Researcher: The surface this antibody Fv covers is a largely helical patch, with adjoining loops, on a BetR domain protein from Lactobacillales.

Target: MDGRLLKAKIVIKGMKIEEFLTKANEYGKLDRSKYYRVLRGEDEFDRSEILTISKTLDLSDNEMLDIFFKQEVS

Starting design: VH: QVQLQESGPGLVKPSQTLSLTCSFSGFSSFSPLGSIGWIRQPSGKGLEWLAHIIGLMPTNYNPSLKSRLTISKDTSKNQVSLKITSVTAADTAVYFCARDDMKNFGYDSWGQGTLVTVSS VL: DIQMTQSTSSLSASVGDRVTITCRASQSVGKWLNWYQQKPGKAVKLLIYWASSLQSGVPSRFSGSGSGTDYTLTISSLQQEDFATYFCQQTYSNVLTFGQGTKLEIK

The predicted pose of the binder on its target:
């Protein structure tokens, strides 16, 4: 999961993090604590959370693959 | 056109392993979050979700059956398989496979089901 | 995990009636609730997804409502072809669960 690319996409959509989390919660369950744990590398998003993020940000299939399913360069 | 078809042994003896195959067409591969799931229905009873296999995410199993279930896929054959070990009469049911492509967040295509009877 | 309860196992109604079928979750599932129709000899059919969204090809007399733990499927004017068993399903959890089903019998 590429947290830099996810944050960049939120900014491109014109949202602050709290606006994004509020909107994502309307689609499904994505709580603030989980979001930050995953970005810190302490947890992973499950399928419903990835789908929630993807719909909230209107991600293409390629964007979803780039953010969630590509190996990060170490 | 999406189509799914279950195949299975029809009759299995207690303590044996039940093997099921879902053959599908009309879609060439899983989307990253799409899934094929297995659901069963004993005669006159409700639907019980068993497992799903997801394109790029870990599989999930019904926890009440998890120790006995194995789901796998063969993308070259467009098949998903389910195995249930140590079967008993409680495993007698119609077994369905179904697809979730995640556009609708639901199983939008189902097979017709295959009856499996566990009897000595 | 999340239990889905359909308290009515069987319901009888006449053609033209307004019918409601209820489903209760053991915890909040938000919009992650689906409705399915099962007829003998036919493939199971998705009717409603995300609590209230109508699946393509499903007649507009079907509608879904609810949030949190309490959900309903409504058929606004029952047709003869609506004789079937209806199941709710939550997809909030990685472990999916169905309600027990409600059999709708047409008088």
């Amino acid at each position: 999961m590429d947290g830099r690319l996810l944050k960049a996409k939120i900014v491109i959509k014109g949202m602050k993090i709290e606006e994004f989390l509020t909107k994502a919660n309307e689609y499904g369950k994505l709580d603030r604590s989980k979001y930050y744990r995953v970005l810190r590398g302490e947890d992973e998003f499950d399928r419903s959370e990835i789908l929630t993020i993807s719909k909230t940000l209107d991600l293409s299939d390629n964007e979803m693959l780039d953010i969630f399913f590509k190996q990060e360069v170490s | 056109q999406v189509q799914l078809q279950e195949s299975g042994p029809g009759l299995v003896k207690p303590s044996q392993t039940l093997s099921l195959t879902c053959s599908f067409s009309g879609f060439s591969s899983f989307s990253p979050l799409g899934s094929i799931g297995w659901i069963r229905q004993p005669s006159g009873k409700g639907l019980e979700w068993l497992a799903h296999i997801i394109g790029l995410m870990p599989t999930n199993y019904n926890p009440s059956l998890k120790s006995r279930l194995t789901i796998s896929k063969d993308t070259s054959k467009n098949q998903v398989s389910l195995k249930i070990t140590s079967v008993t009469a409680a495993d007698t049911a119609v077994y369905f496979c179904a697809r979730d492509d995640m556009k609708n967040f639901g199983y939008d295509s189902w097979g017709q089901g295959t009856l499996v009877t566990v009897s000595s | 995990d999340i239990q889905m309860t359909q308290s009515t196992s069987s319901l009888s109604a006449s053609v033209g009636d307004r019918v409601t079928i209820t489903c209760r979750a053991s915890q909040s599932v938000g919009k992650w609730l689906n409705w399915y129709q099962q007829k003998p000899g036919k493939a199971v059919k998705l009717l409603i997804y995300w609590a209230s969204s109508l699946q393509s090809g499903v007649p507009s007399r079907f509608s879904g409502s609810g949030s949190g733990t309490d959900y309903t499927l409504t058929i606004s004017s029952l047709q003869q072809e609506d004789f079937a068993t209806y199941f709710c399903q939550q997809t909030y959890s990685n472990v999916l669960t169905f309600g027990q089903g409600t059999k709708l019998e047409i008088k």

What meets that surface?

Modeller: The structures and binding outcomes here are all computed predictions, with no experimental measurement behind them. Numbering runs sequentially along each chain. Target R47 forms a salt bridge with heavy-chain D100 and hydrogen bonds with heavy-chain S35 and the heavy-chain L33 backbone. Heavy-chain loops cover the hydrophobic target residues I50, L51, M64, L65 and F69, while the light chain meets target Y27 to K29 and S48.

Researcher: What does heavy-chain L56→I do in CDR-H2?

Modeller: It is expected to reduce affinity sharply. Leucine rests against target F69, but the variant cannot be placed reliably, so its contacts offer no explanation. The start remains the working design.

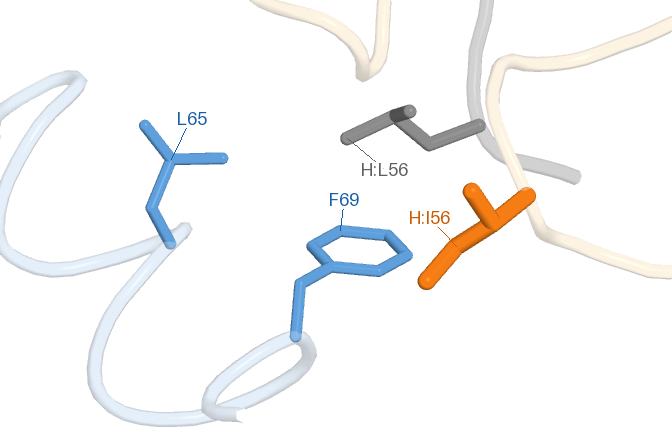
Heavy-chain L56→I near target L65 and F69, with the old side chain gray, the new one orange and target residues blue. Dashes in these pictures mark polar contacts in a single prediction; the text counts only contacts that most of the models share.

Researcher: And heavy-chain M102→W, in CDR-H3?

Modeller: This change is expected to enhance affinity greatly, and it enters the working design. Methionine lies against target R47 and L51, whereas tryptophan reaches target D61. Heavy-chain L33 and F105 now pack against R47, though F105 leaves target K55, and the light-chain Y92 backbone gains a hydrogen bond to target S48. The larger ring may help seat the surrounding loops.

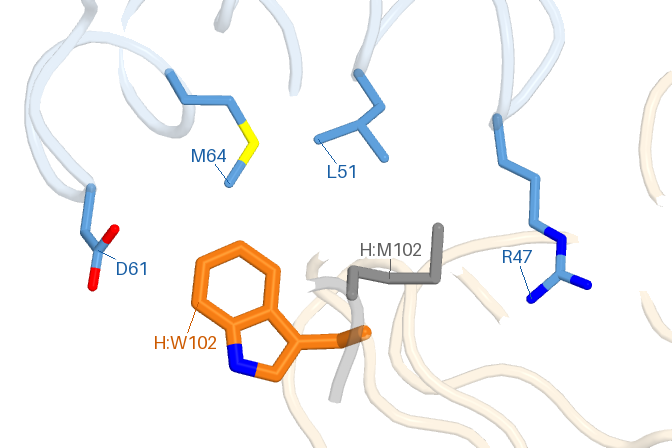
Heavy-chain M102→W with target R47, L51, D61 and M64.

Researcher: How does heavy-chain G34→L + light-chain S93→R fare?

Modeller: A large reduction in affinity is expected, so neither stays. Glycine grazes target R47, leucine makes no lasting contact, and heavy-chain F105 loses R47. Arginine replaces a noncontacting serine and puts positive charge near target K29. Crowding or repulsion could be responsible.

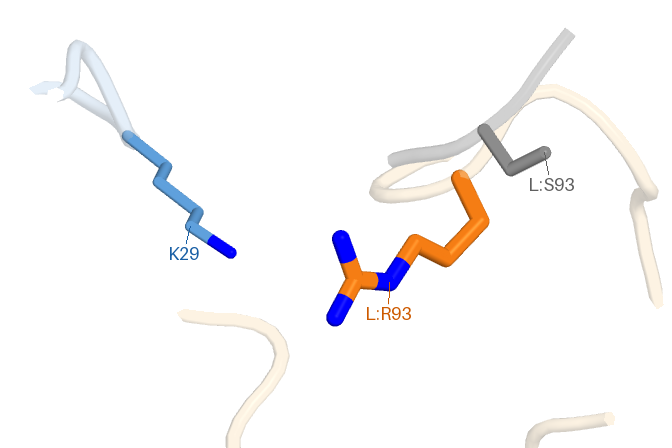
Light-chain S93→R beside target K29.

Researcher: What about heavy-chain M57→W + D100→W?

Modeller: The pair is expected to reduce affinity severely and is dropped. M57 originally touches target D46, R47, I50 and F69, and D100 pairs with R47. The variant has no dependable pose. Losing the salt bridge is a plausible cause, but added bulk at either site may matter too.

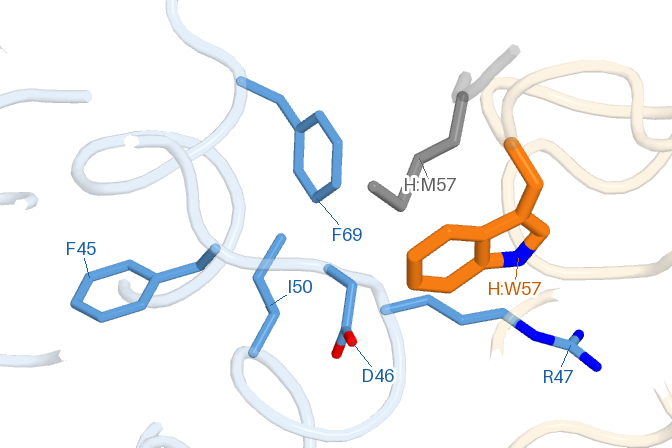
Heavy-chain M57→W, laid onto the earlier design's pose, with target F45, D46, R47, I50 and F69.

Researcher: What comes of heavy-chain K103→E + G106→A, both in CDR-H3?

Modeller: Expected affinity falls steeply, and the working design stands. K103 brushes target L51 and K55, while G106 has no stable contact. The variant's placement is uncertain, so effects of charge reversal or lost glycine flexibility remain guesses.

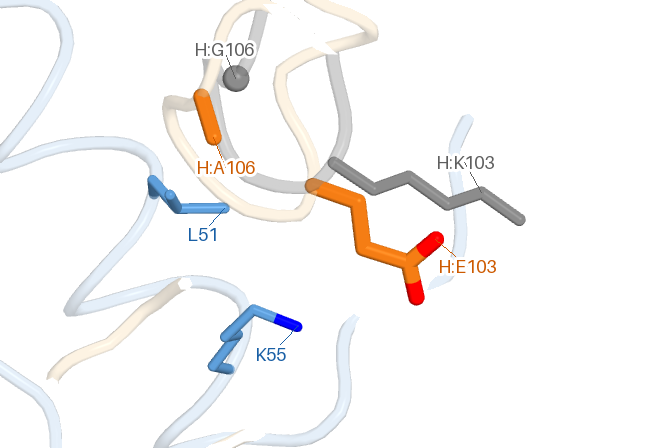
Heavy-chain K103→E + G106→A with target L51 and K55.

Researcher: And the trial of heavy-chain S29→Y + light-chain W32→F?

Modeller: Together they are expected to enhance affinity, and both are carried forward. Heavy-chain position 29 has no steady contact either way. In CDR-L1, tryptophan touches target S48 and L51, while phenylalanine touches G28 and S48. Light-chain W50 picks up L51, and the light-chain T91 backbone hydrogen-bonds to S48. The smaller ring may let the light chain settle better, although neither change is tested alone.

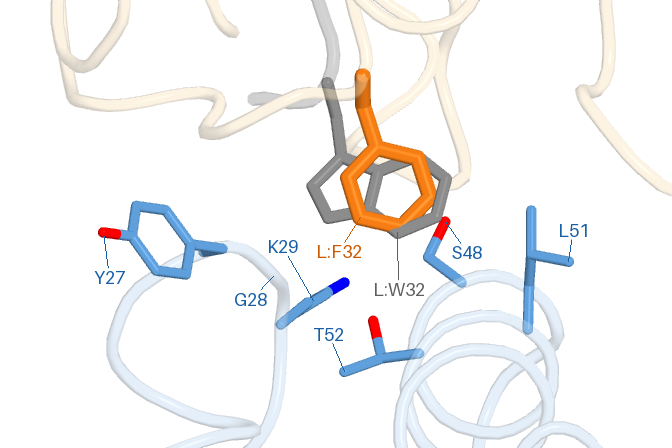
Light-chain W32→F among target Y27, G28, K29, S48, L51 and T52.

Researcher: What happens with heavy-chain D100→A?

Modeller: It is expected to reduce affinity, so aspartate stays. Alanine loses the salt bridge to target R47, which also loses its hydrogen bond with heavy-chain L33 and its contact with heavy-chain M57. The backbones of light-chain T91 and S93 bond to R47 instead, apparently without making up for the missing charge.

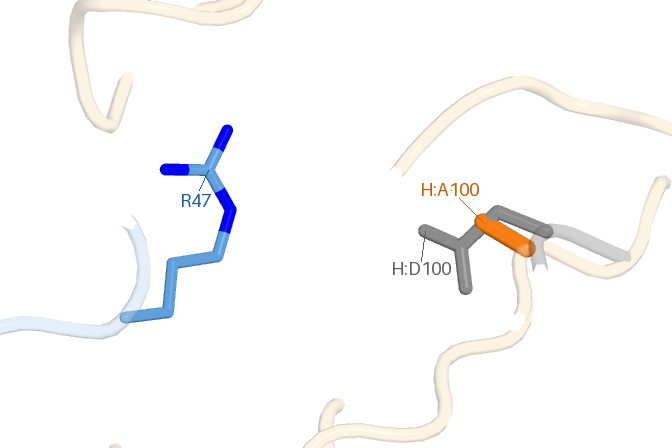
Heavy-chain D100→A beside target R47.

Researcher: How about heavy-chain N104→Y, in the same loop?

Modeller: Reduced affinity is expected, and the change is left out. Asparagine skims target L51, while tyrosine finds no steady partner. Heavy-chain L33 gains target L51 and M64, but it and heavy-chain F105 stop packing against target R47, and the heavy-chain K103 backbone loses its hydrogen bond to target K55. The cost seems indirect.

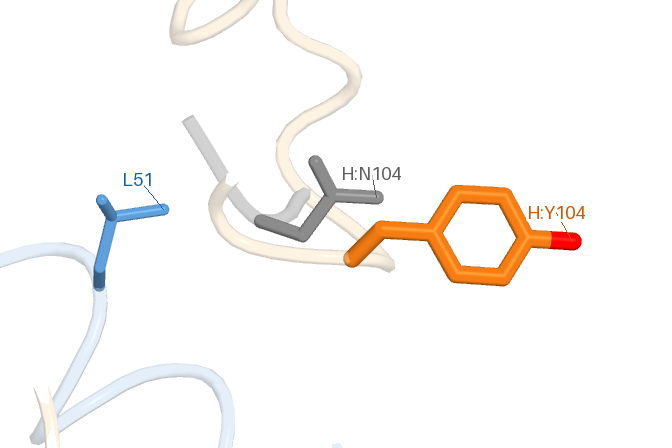
Heavy-chain N104→Y near target L51.

Researcher: What follows from heavy-chain M57→R + light-chain S93→R?

Modeller: This combination is expected to reduce affinity greatly and is set aside. Heavy-chain R57 keeps target F69 and hydrogen-bonds to the target F45 backbone, but gives up methionine's contacts with D46, R47 and I50. Light-chain position 93 loses its faint touch on target K29. A charged group may suit methionine's partly hydrophobic site poorly, though either arginine could contribute.

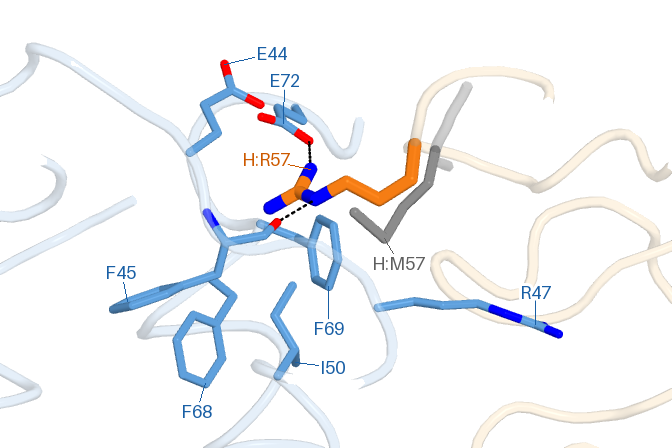
Heavy-chain M57→R with target residues including F45, R47, I50 and F69.

Researcher: And heavy-chain D108→S?

Modeller: Expected affinity is essentially unchanged. Neither side chain at this CDR-H3 position holds a target contact, which fits that result. The working design keeps aspartate.

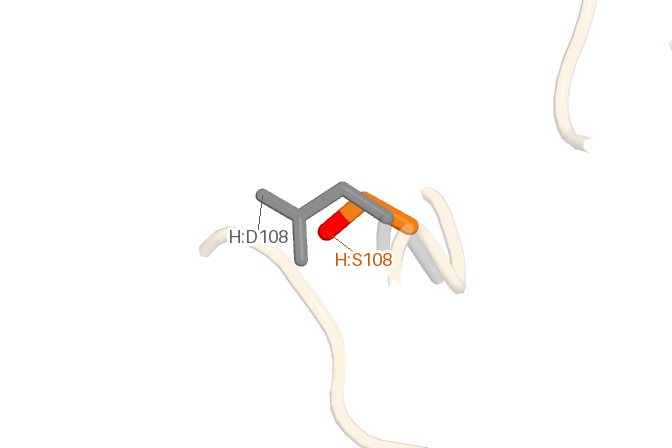
Heavy-chain D108→S, with no target residue close enough to draw.

Researcher: What does heavy-chain L56→I do in the current working design?

Modeller: It is again expected to reduce affinity, though less steeply, so leucine remains. Isoleucine keeps target F69 and adds V73, so the contacts do not explain the loss. Branching nearer the backbone may suit this loop less well.

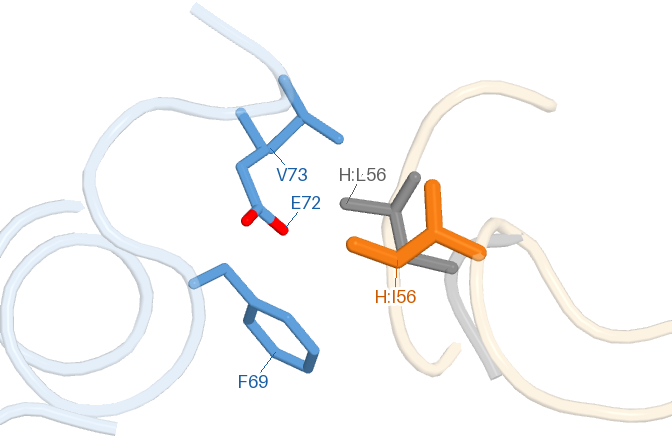
Heavy-chain L56→I with target F69, E72 and V73.

Researcher: How does light-chain K31→F + L96→W compare?

Modeller: Affinity is expected to drop, and neither is kept. In CDR-L1, phenylalanine still lies against target Y27, but the backbone-to-backbone hydrogen bond seen with lysine disappears. Position 96 in CDR-L3 only grazes target R47 either way, while heavy-chain L33 stops packing against R47. Those losses may matter, but the trial does not separate the changes.

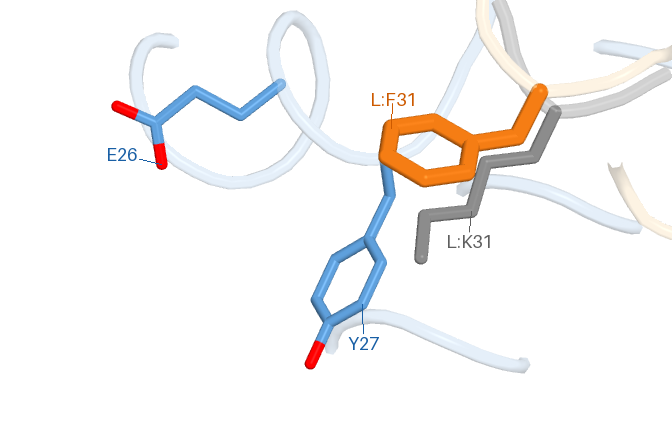
Light-chain K31→F beside target E26 and Y27.

Researcher: What about heavy-chain P32→N, in CDR-H1?

Modeller: Predicted affinity stays about level, and proline is retained. Asparagine gives up proline's contacts with target L65 and F69, while heavy-chain W102 gains target S54. Either the proline contacts contribute little or the gain offsets them.

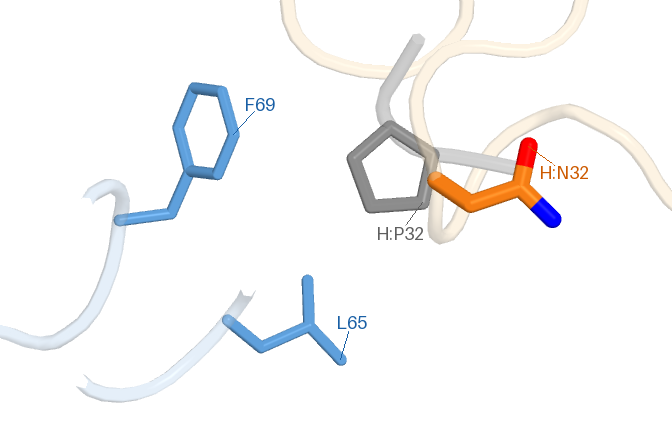
Heavy-chain P32→N with target L65 and F69.

Researcher: And heavy-chain H52→E + light-chain F32→Y?

Modeller: These are expected to reduce affinity substantially, leaving the working design as it is. Heavy-chain position 52 makes only glancing contact with target R47, and glutamate forms no salt bridge. Tyrosine keeps target S48, trades G28 for Y27 and K29, and hydrogen-bonds to T52. However, the backbones of light-chain T91 and Y92 lose their bonds to S48. The hydroxyl may shift the light chain, though the glutamate could also be responsible.

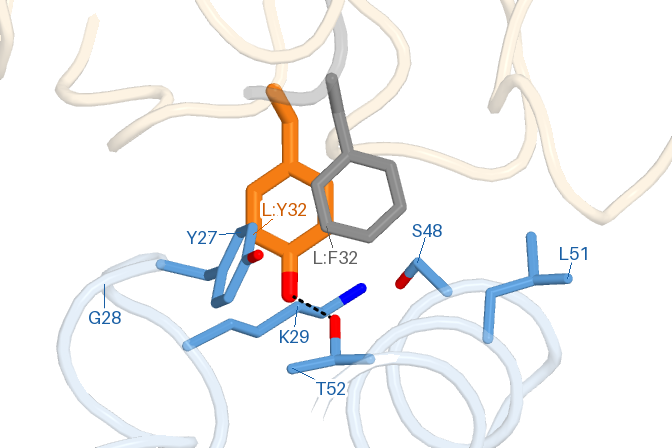
Light-chain F32→Y among target Y27, G28, K29, S48, L51 and T52.

Researcher: What is the outcome of heavy-chain L33→W + M57→W?

Modeller: A large loss of affinity is expected, so both are discarded. L33 contacts target R47, I50 and F69, whereas W33 moves to target D61 and L65, losing the backbone hydrogen bond to R47. Heavy-chain W102 also loses D61. W57 keeps methionine's partners, which points toward position 33 without proving it.

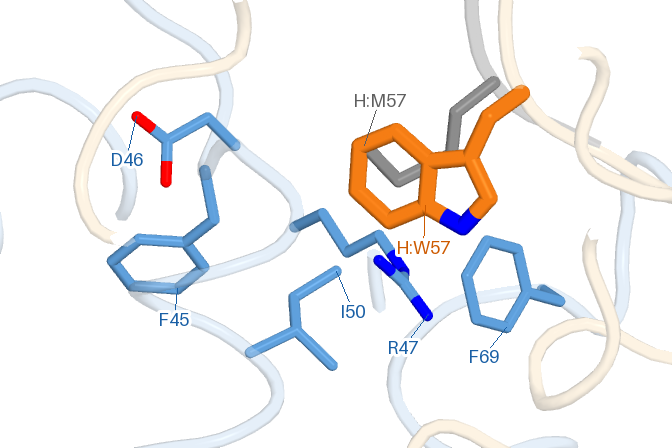
Heavy-chain M57→W with target F45, D46, R47, I50 and F69.

Researcher: Which design ranks best overall?

Modeller: The one carrying heavy-chain S29→Y + heavy-chain M102→W + light-chain W32→F. Together these are expected to enhance affinity greatly over the start, and the interface is modelled with moderate confidence.

Final design: VH: QVQLQESGPGLVKPSQTLSLTCSFSGFSYFSPLGSIGWIRQPSGKGLEWLAHIIGLMPTNYNPSLKSRLTISKDTSKNQVSLKITSVTAADTAVYFCARDDWKNFGYDSWGQGTLVTVSS VL: DIQMTQSTSSLSASVGDRVTITCRASQSVGKFLNWYQQKPGKAVKLLIYWASSLQSGVPSRFSGSGSGTDYTLTISSLQQEDFATYFCQQTYSNVLTFGQGTKLEIK

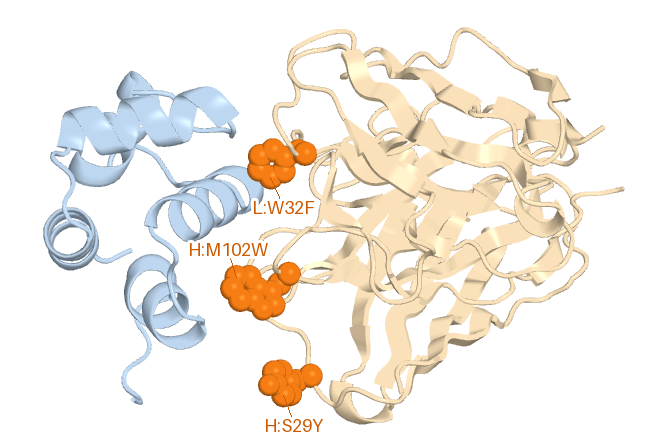
The whole final complex, with the target pale blue, the binder pale orange and side chains that differ from the start as orange spheres.

Researcher: What does this target want from a binder?

Modeller: The predictions favor surrounding target R47, with an aspartate at heavy-chain 100, a backbone hydrogen bond from heavy-chain L33 and an aromatic ring at heavy-chain 105. Over target I50 and F69, they favor medium-sized hydrophobic side chains: heavy-chain L33, L56 and M57. Tryptophan at heavy-chain 102, reaching target D61 and M64, is the one gain traced to a single change.

On the light chain, they favor keeping backbone hydrogen bonds to target Y27 and S48, with phenylalanine at position 32, though that evidence comes from paired changes. They argue against removing R47's acidic partner, isoleucine at heavy-chain 56 and tyrosine at heavy-chain 104. Less certainly, they disfavor extra bulk at heavy-chain 33 or 34, tryptophan or arginine at heavy-chain 57, and arginine at light-chain 93, near target K29.